Researcher: The target is a phosphotransferase system EIIB component type 2/3 domain-containing protein from Erysipelotrichaceae.

Target sequence: MKKIILLCIHGMSAHLIAQKLQEALPETEIISMGIEQLAINDEISQILLAPQIRYCENELKNTYPNILIQVISMDNYASMDVMGIIEECKI

Starting minibinder: LEQVRALIARAKRMIRRVKREIERAKRDPAASARELRRLYRKLVNLRIDLPILRRELRKEEAEAQ

Predicted structure:
Amino acid sequence: MKKIILLCIHGMSAHLIAQKLQEALPETEIISMGIEQLAINDEISQILLAPQIRYCENELKNTYPNILIQVISMDNYASMDVMGIIEECKI
Amino acid sequence: LEQVRALIARAKRMIRRVKREIERAKRDPAASARELRRLYRKLVNLRIDLPILRRELRKEEAEAQ
């Protein structure tokens, strides 16, 4: 089973976006998590970054080279465009 | 619909809480610049979140009619 983290800073919109993504992807586990509570295990295949924390992209890629790191665009995030996020982040 | 309203209320409460933490940190000579910057980033993130949630609420209200 594929596991994806949606990473944010204490964002309430991230929780709702993760819920909508989960509804669209019933065979994928979507986990929302704050950057200060980031916990990675071997089962995590992808991390989606909220646009507010895109400054973390390079550090995360260096730390977790085997995990696909994708930044969600502000347009898709702000509109909660689940299908746009899926296409943009190659989910 | 009720879920989005609850998230908005929680975001508003957290904004008030973070504002209080910032004011306390500004008066505390022991508070580090890094901690204060962390709190401001949290506040900015929440203030960006609130209009996003309000837009979603308006969409769900229109769909519920």

Modeller: Every structure and effect on binding here is a computed prediction, not a measurement.

Researcher: What does L7F do in the binder's first helix?

Modeller: It is predicted to be tolerated, without benefit. Leucine rests against target M12 and L16, and the larger ring also reaches H15. The starting sequence remains the working design.

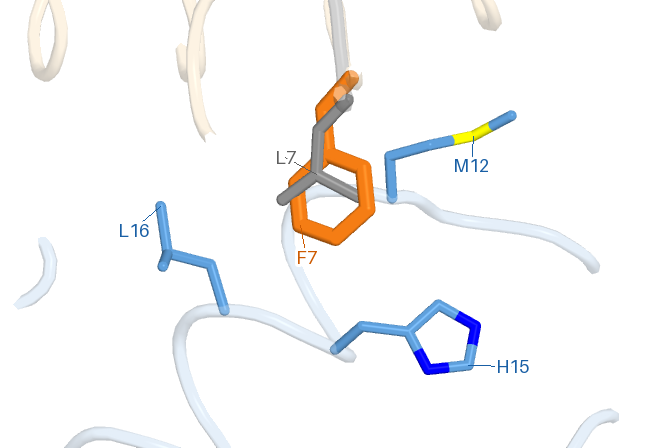
L7F beside target M12, H15 and L16, with the old side chain gray, the new one orange and target residues blue. These views use one predicted model apiece and draw its polar contacts as dashes; a bond that most other predictions lack is treated as absent in the text.

Researcher: And K42H with V44A, in the second helix?

Modeller: The pair is expected to be neutral and is not kept. Histidine meets target H10 as lysine does, while neither residue at 44 makes steady contact.

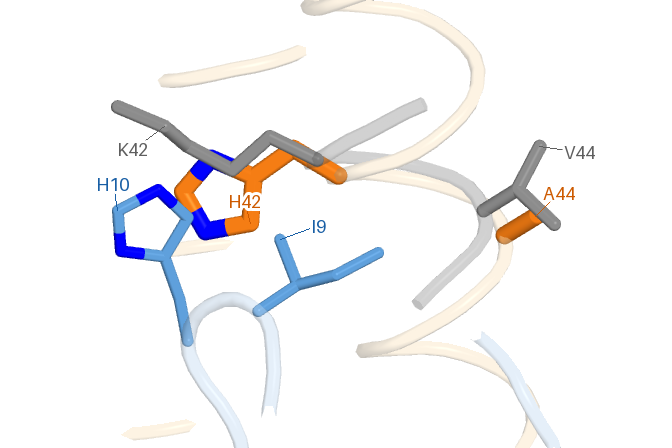
K42H and V44A, with target I9 and H10.

Researcher: What about Q3A with A11F, in the first helix?

Modeller: These are expected to hurt and are dropped. Alanine cannot keep glutamine's hydrogen bond to target Q19, and phenylalanine adds bulk where binder A11 only grazes target M12. The variant cannot be placed reliably, so either explanation is tentative.

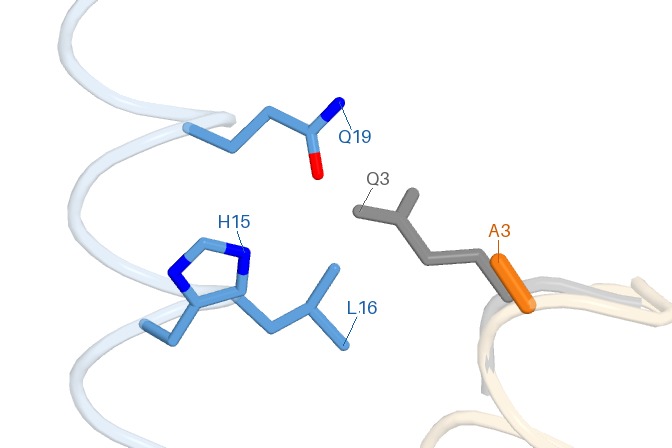
Q3A laid onto the earlier design's pose, near target H15, L16 and Q19.

Researcher: How does K42H fare with N45S?

Modeller: This pair is predicted to be advantageous, and both enter the working design. H42 touches target I9 as well as H10, and S45 keeps target I9 while adding Q52. Binder D49 gains a hydrogen bond to target Q52 but loses packing against G11 and S13. The smaller serine may let the helix settle differently, though neither substitution is tested alone.

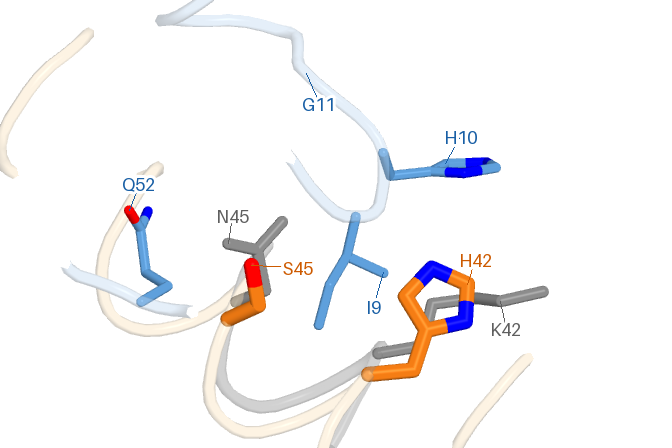
N45S and K42H, with target I9, H10, G11 and Q52.

Researcher: Further along that helix, what about L53Q with E56D?

Modeller: They are predicted to be severely damaging and are discarded. No dependable pose emerges. Glutamine puts a polar group where leucine covers target M12 and S13, while aspartate shortens the side chain that forms a salt bridge with target K20 and lies against M80. Either could be responsible.

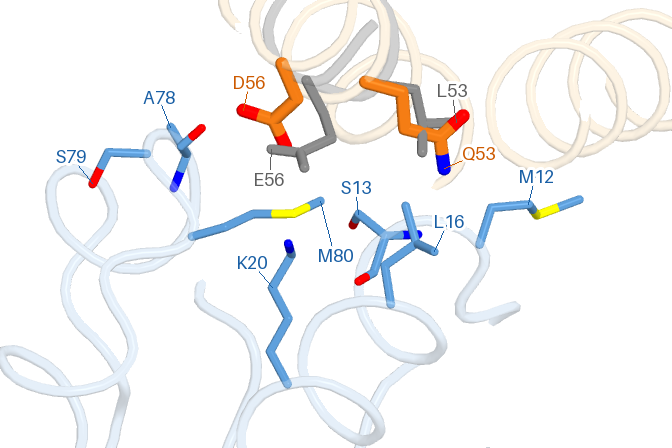
L53Q and E56D laid onto the earlier design's pose, near target M12, S13, K20 and M80.

Researcher: What does L7F do now that H42 and S45 are present?

Modeller: Here it is expected to help, and it is kept. The ring again adds target H15 to M12 and L16. Binder V4, A11 and L46 gain contacts with target L16, M12 and H10, respectively. Binder M14 leaves target M12, and hydrogen bonds from Q3 to target Q19 and from D49 to the target M12 backbone disappear. The ring's value apparently depends on the rest of the interface.

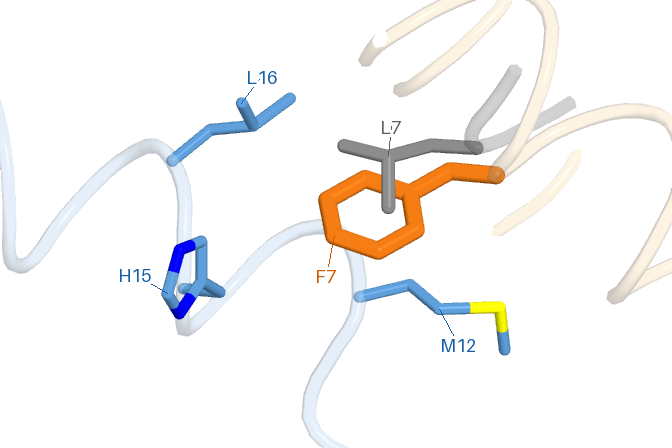
L7F, with target M12, H15 and L16.

Researcher: And S45R with R55V, in the second helix?

Modeller: Heavy damage is predicted, so neither stays. In the working design, S45 sits against target Q52 and R55 against target S79. Arginine may be too large for the serine's space, but without a reliable pose or separate variants the cause is uncertain.

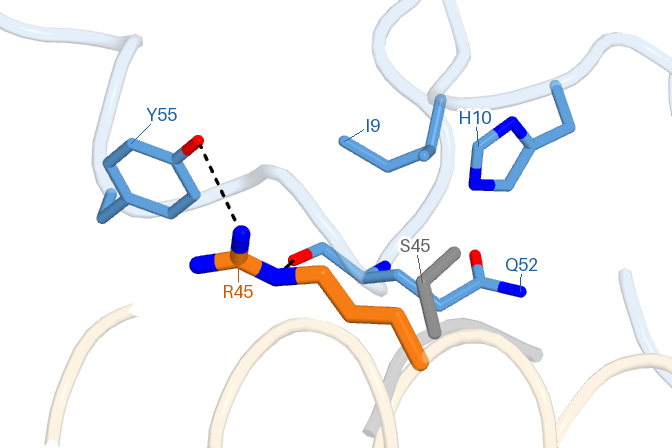
S45R, with target I9, H10, Q52 and Y55.

Researcher: What about V4T and K59R, near opposite ends of the chain?

Modeller: Together they are predicted to be advantageous and are carried forward. Threonine, shaped like valine, still touches target L16. Position 59 loses a hydrogen bond to the target S79 backbone and puts its positive charge near target K20. These contacts do not explain the gain.

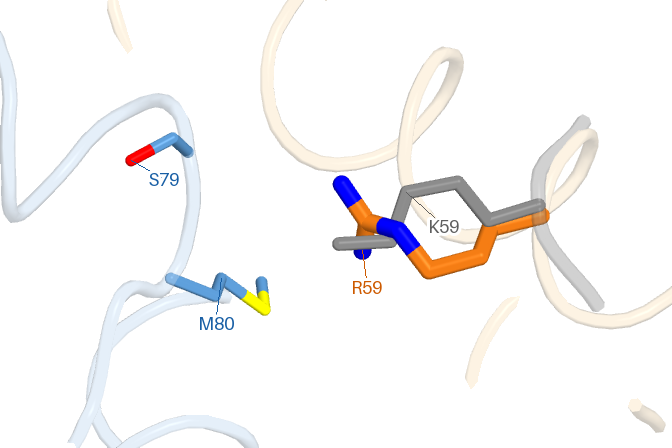
K59R, with target S79 and M80.

Researcher: How about A11E with D49E, one on each helix?

Modeller: That combination is expected to hurt badly and is rejected. E11 still touches target M12 and hydrogen-bonds to its backbone. E49 keeps aspartate's bonds to target S13 and Q52, adding others to Y77 and the M12 backbone. However, binder Q3 loses target H15 and L16, and T4 also loses target L16. The longer side chains may push the start of the first helix away.

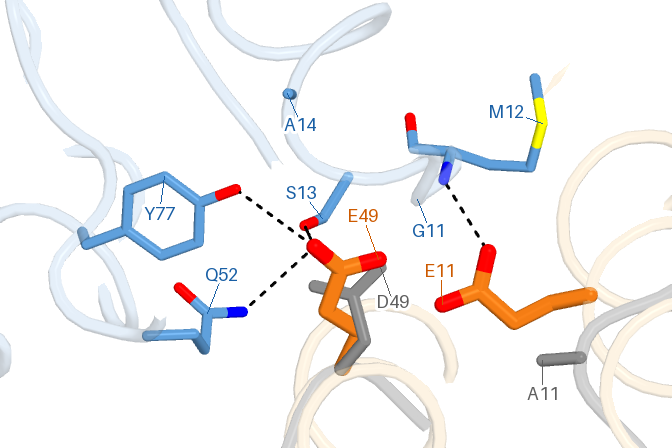
D49E and A11E, with target M12, S13, Q52 and Y77.

Researcher: What happens with R41D and E56W, in the second helix?

Modeller: They are predicted to be very damaging, so the working design stands. R41D shortens the side chain lying against target Y55 and reverses its charge, while tryptophan cannot form a salt bridge with target K20. Both are plausible costs, but the variant's placement is uncertain.

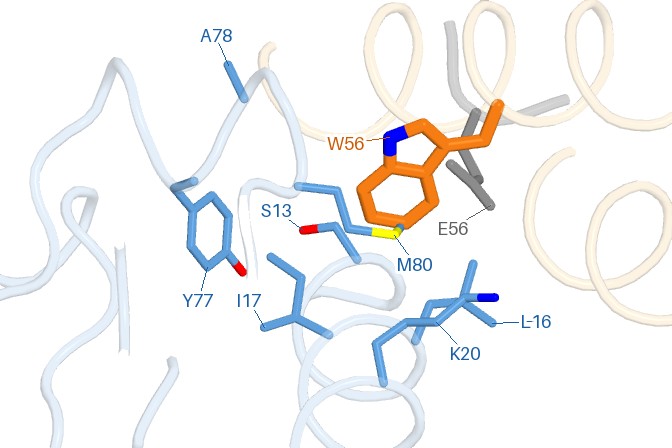
E56W, with target L16, K20 and M80.

Researcher: And V18T, in the first helix, with R41F?

Modeller: This variant is expected to hurt and is set aside. Position 18 has no steady target contact either way. F41 loses arginine's contact with target Y55, binder R38 and H42 lose their polar links to target E36, and H42 also leaves target I9. That end of the interface appears to loosen.

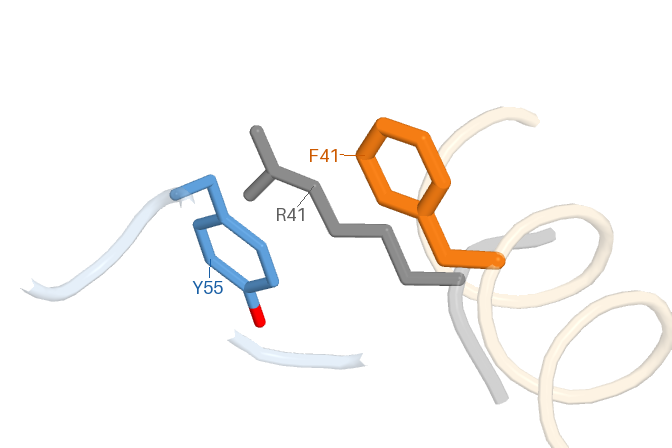
R41F, with target Y55.

Researcher: What if V18T comes with R55G?

Modeller: The pair is expected to help, and both join the working design. T18 still makes no steady contact. Glycine gives up target S79, but binder R59 now lies against that serine and hydrogen-bonds to the target A78 backbone. Removing one arginine may make room for the other, although a contribution from T18 cannot be excluded.

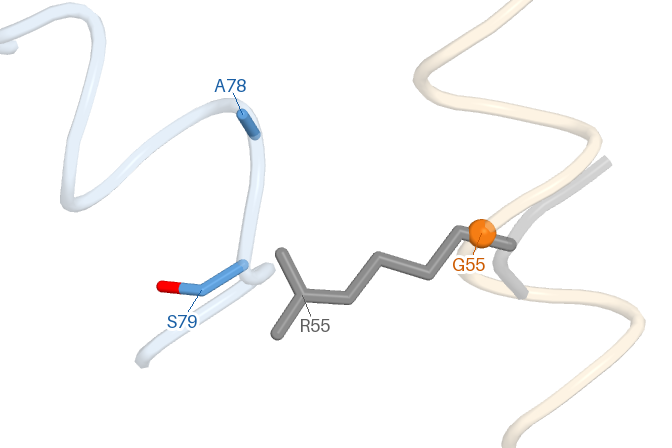
R55G, with target A78 and S79.

Researcher: What does R10L do in the first helix?

Modeller: It is predicted to be tolerated, with no gain, so arginine stays. Both side chains lean on target M12, suggesting that this contact relies on their hydrocarbon portions more than on charge.

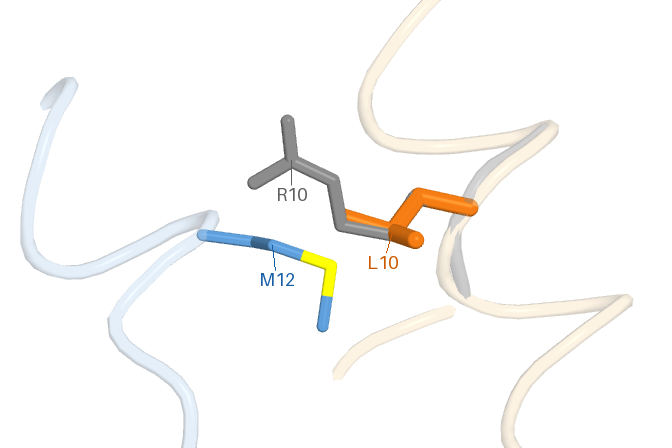
R10L, with target M12.

Researcher: And E56G alone?

Modeller: That is predicted to be damaging, and glutamate is retained. Glycine loses the salt bridge to target K20 and only brushes M80. Its flexibility may also weaken the helix, particularly beside binder G55.

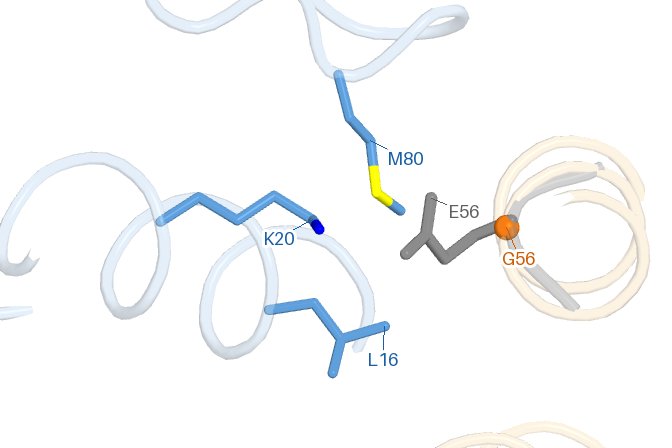
E56G, with target L16, K20 and M80.

Researcher: How do Q3Y and D49K fare?

Modeller: They are expected to hurt greatly and are not adopted. Binder Q3 currently hydrogen-bonds to target H15 and touches L16, while D49 bonds to target S13 and Q52. Lysine cannot accept hydrogen bonds as aspartate does, and tyrosine adds bulk, but there is no trustworthy pose to show what matters.

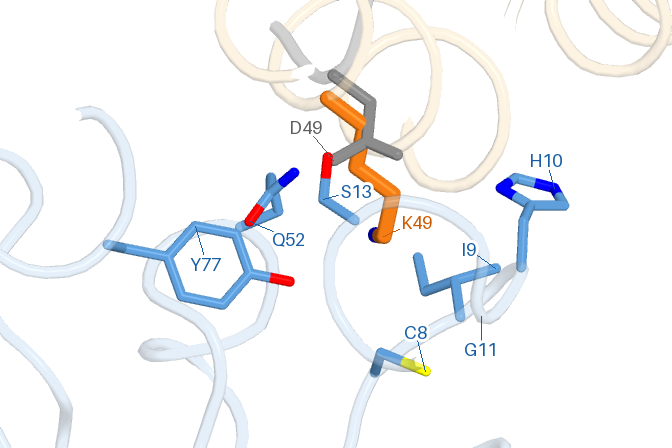
D49K laid onto the earlier design's pose, near target G11, S13, Q52 and Y77.

Researcher: What about R41Y with E56D?

Modeller: Severe damage is predicted, and both are dropped. Tyrosine keeps target Y55, adds I9 and hydrogen-bonds to the Q52 backbone. Aspartate retains the salt bridge to target K20 and the contact with M80. The contacts leave this result unexplained.

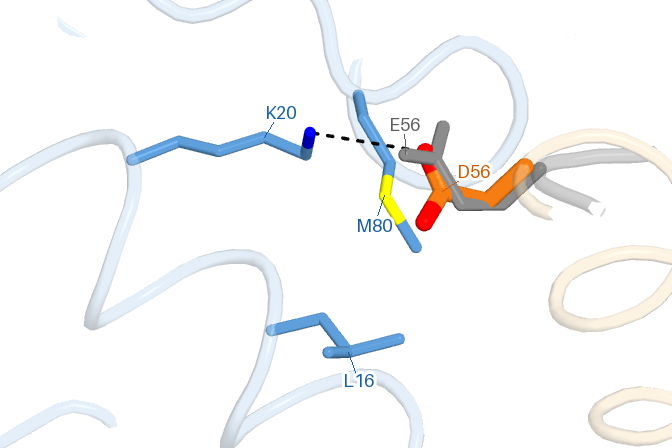
E56D, with target L16, K20 and M80.

Researcher: And L46I with D49E, midway along the second helix?

Modeller: These are predicted to be highly damaging, so neither is kept. Position 46 still touches target H10, and 49 still bonds to target S13 and Q52, now also touching M12. New hydrogen bonds form elsewhere, but binder R38 and H42 lose target E36, and H42 loses target I9. Both variants containing D49E fare poorly, hinting that the extra length shifts the binder, though neither isolates it.

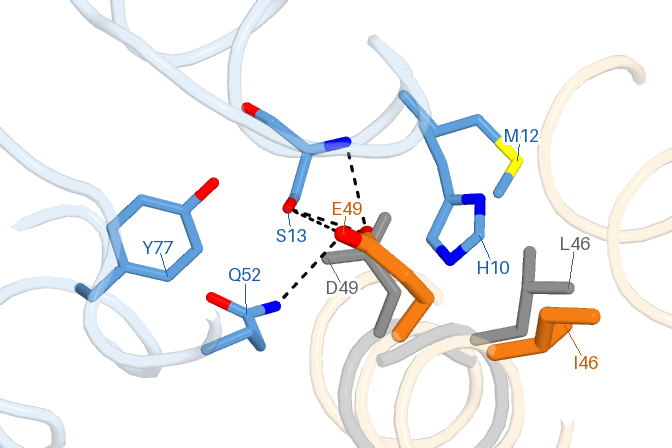
D49E and L46I, with target H10, M12, S13 and Q52.

Researcher: What does Q3E do?

Modeller: Little change is expected, and glutamine stays. The similarly sized glutamate preserves the hydrogen bond to target H15 and the contact with L16, so the added charge seems to matter little.

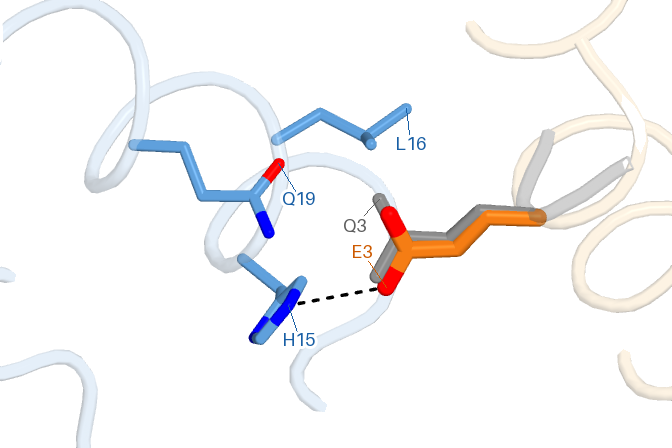
Q3E, with target H15, L16 and Q19.

Researcher: Which design is best overall?

Modeller: The one carrying V4T, L7F, V18T, K42H, N45S, R55G and K59R. It has a confidently modelled interface and is predicted to bind far better than the start.

Final sequence: LEQTRAFIARAKRMIRRTKREIERAKRDPAASARELRRLYRHLVSLRIDLPILRGELRREEAEAQ

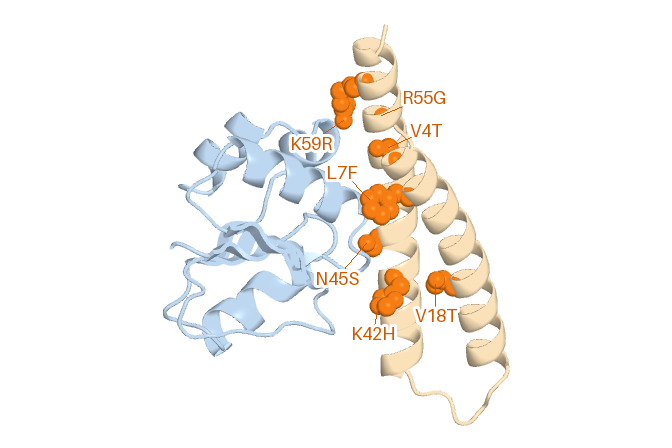
The final complex, with the target pale blue, the binder pale orange and side chains that differ from the start as orange spheres.

Researcher: What does this target want from a binder?

Modeller: The predictions favor nonpolar cover over target M12 and L16, supplied by an aromatic ring at binder position 7 and supported by L53, a small A11 and the hydrocarbon portion of residue 10. Glutamine or glutamate at 3 can hydrogen-bond to target H15.

On the second helix, they favor aspartate at 49 for target S13 and Q52, and glutamate at 56 for target K20. Histidine at 42 with serine at 45 suits the target's I9, H10 and Q52 patch, while arginines at 38, 41 and 59 meet target E36, Y55 and the A78 backbone, respectively. Binder I48 and I52 add nonpolar contacts but are never varied.

The predictions argue against removing the side chain at 56. With less certainty, because the substitutions come in pairs, they also disfavor changing either acid's length or charge, adding bulk at 11 or 45, making 53 polar or replacing R41. Extra local contacts are a poor guide when the rest of the interface loosens.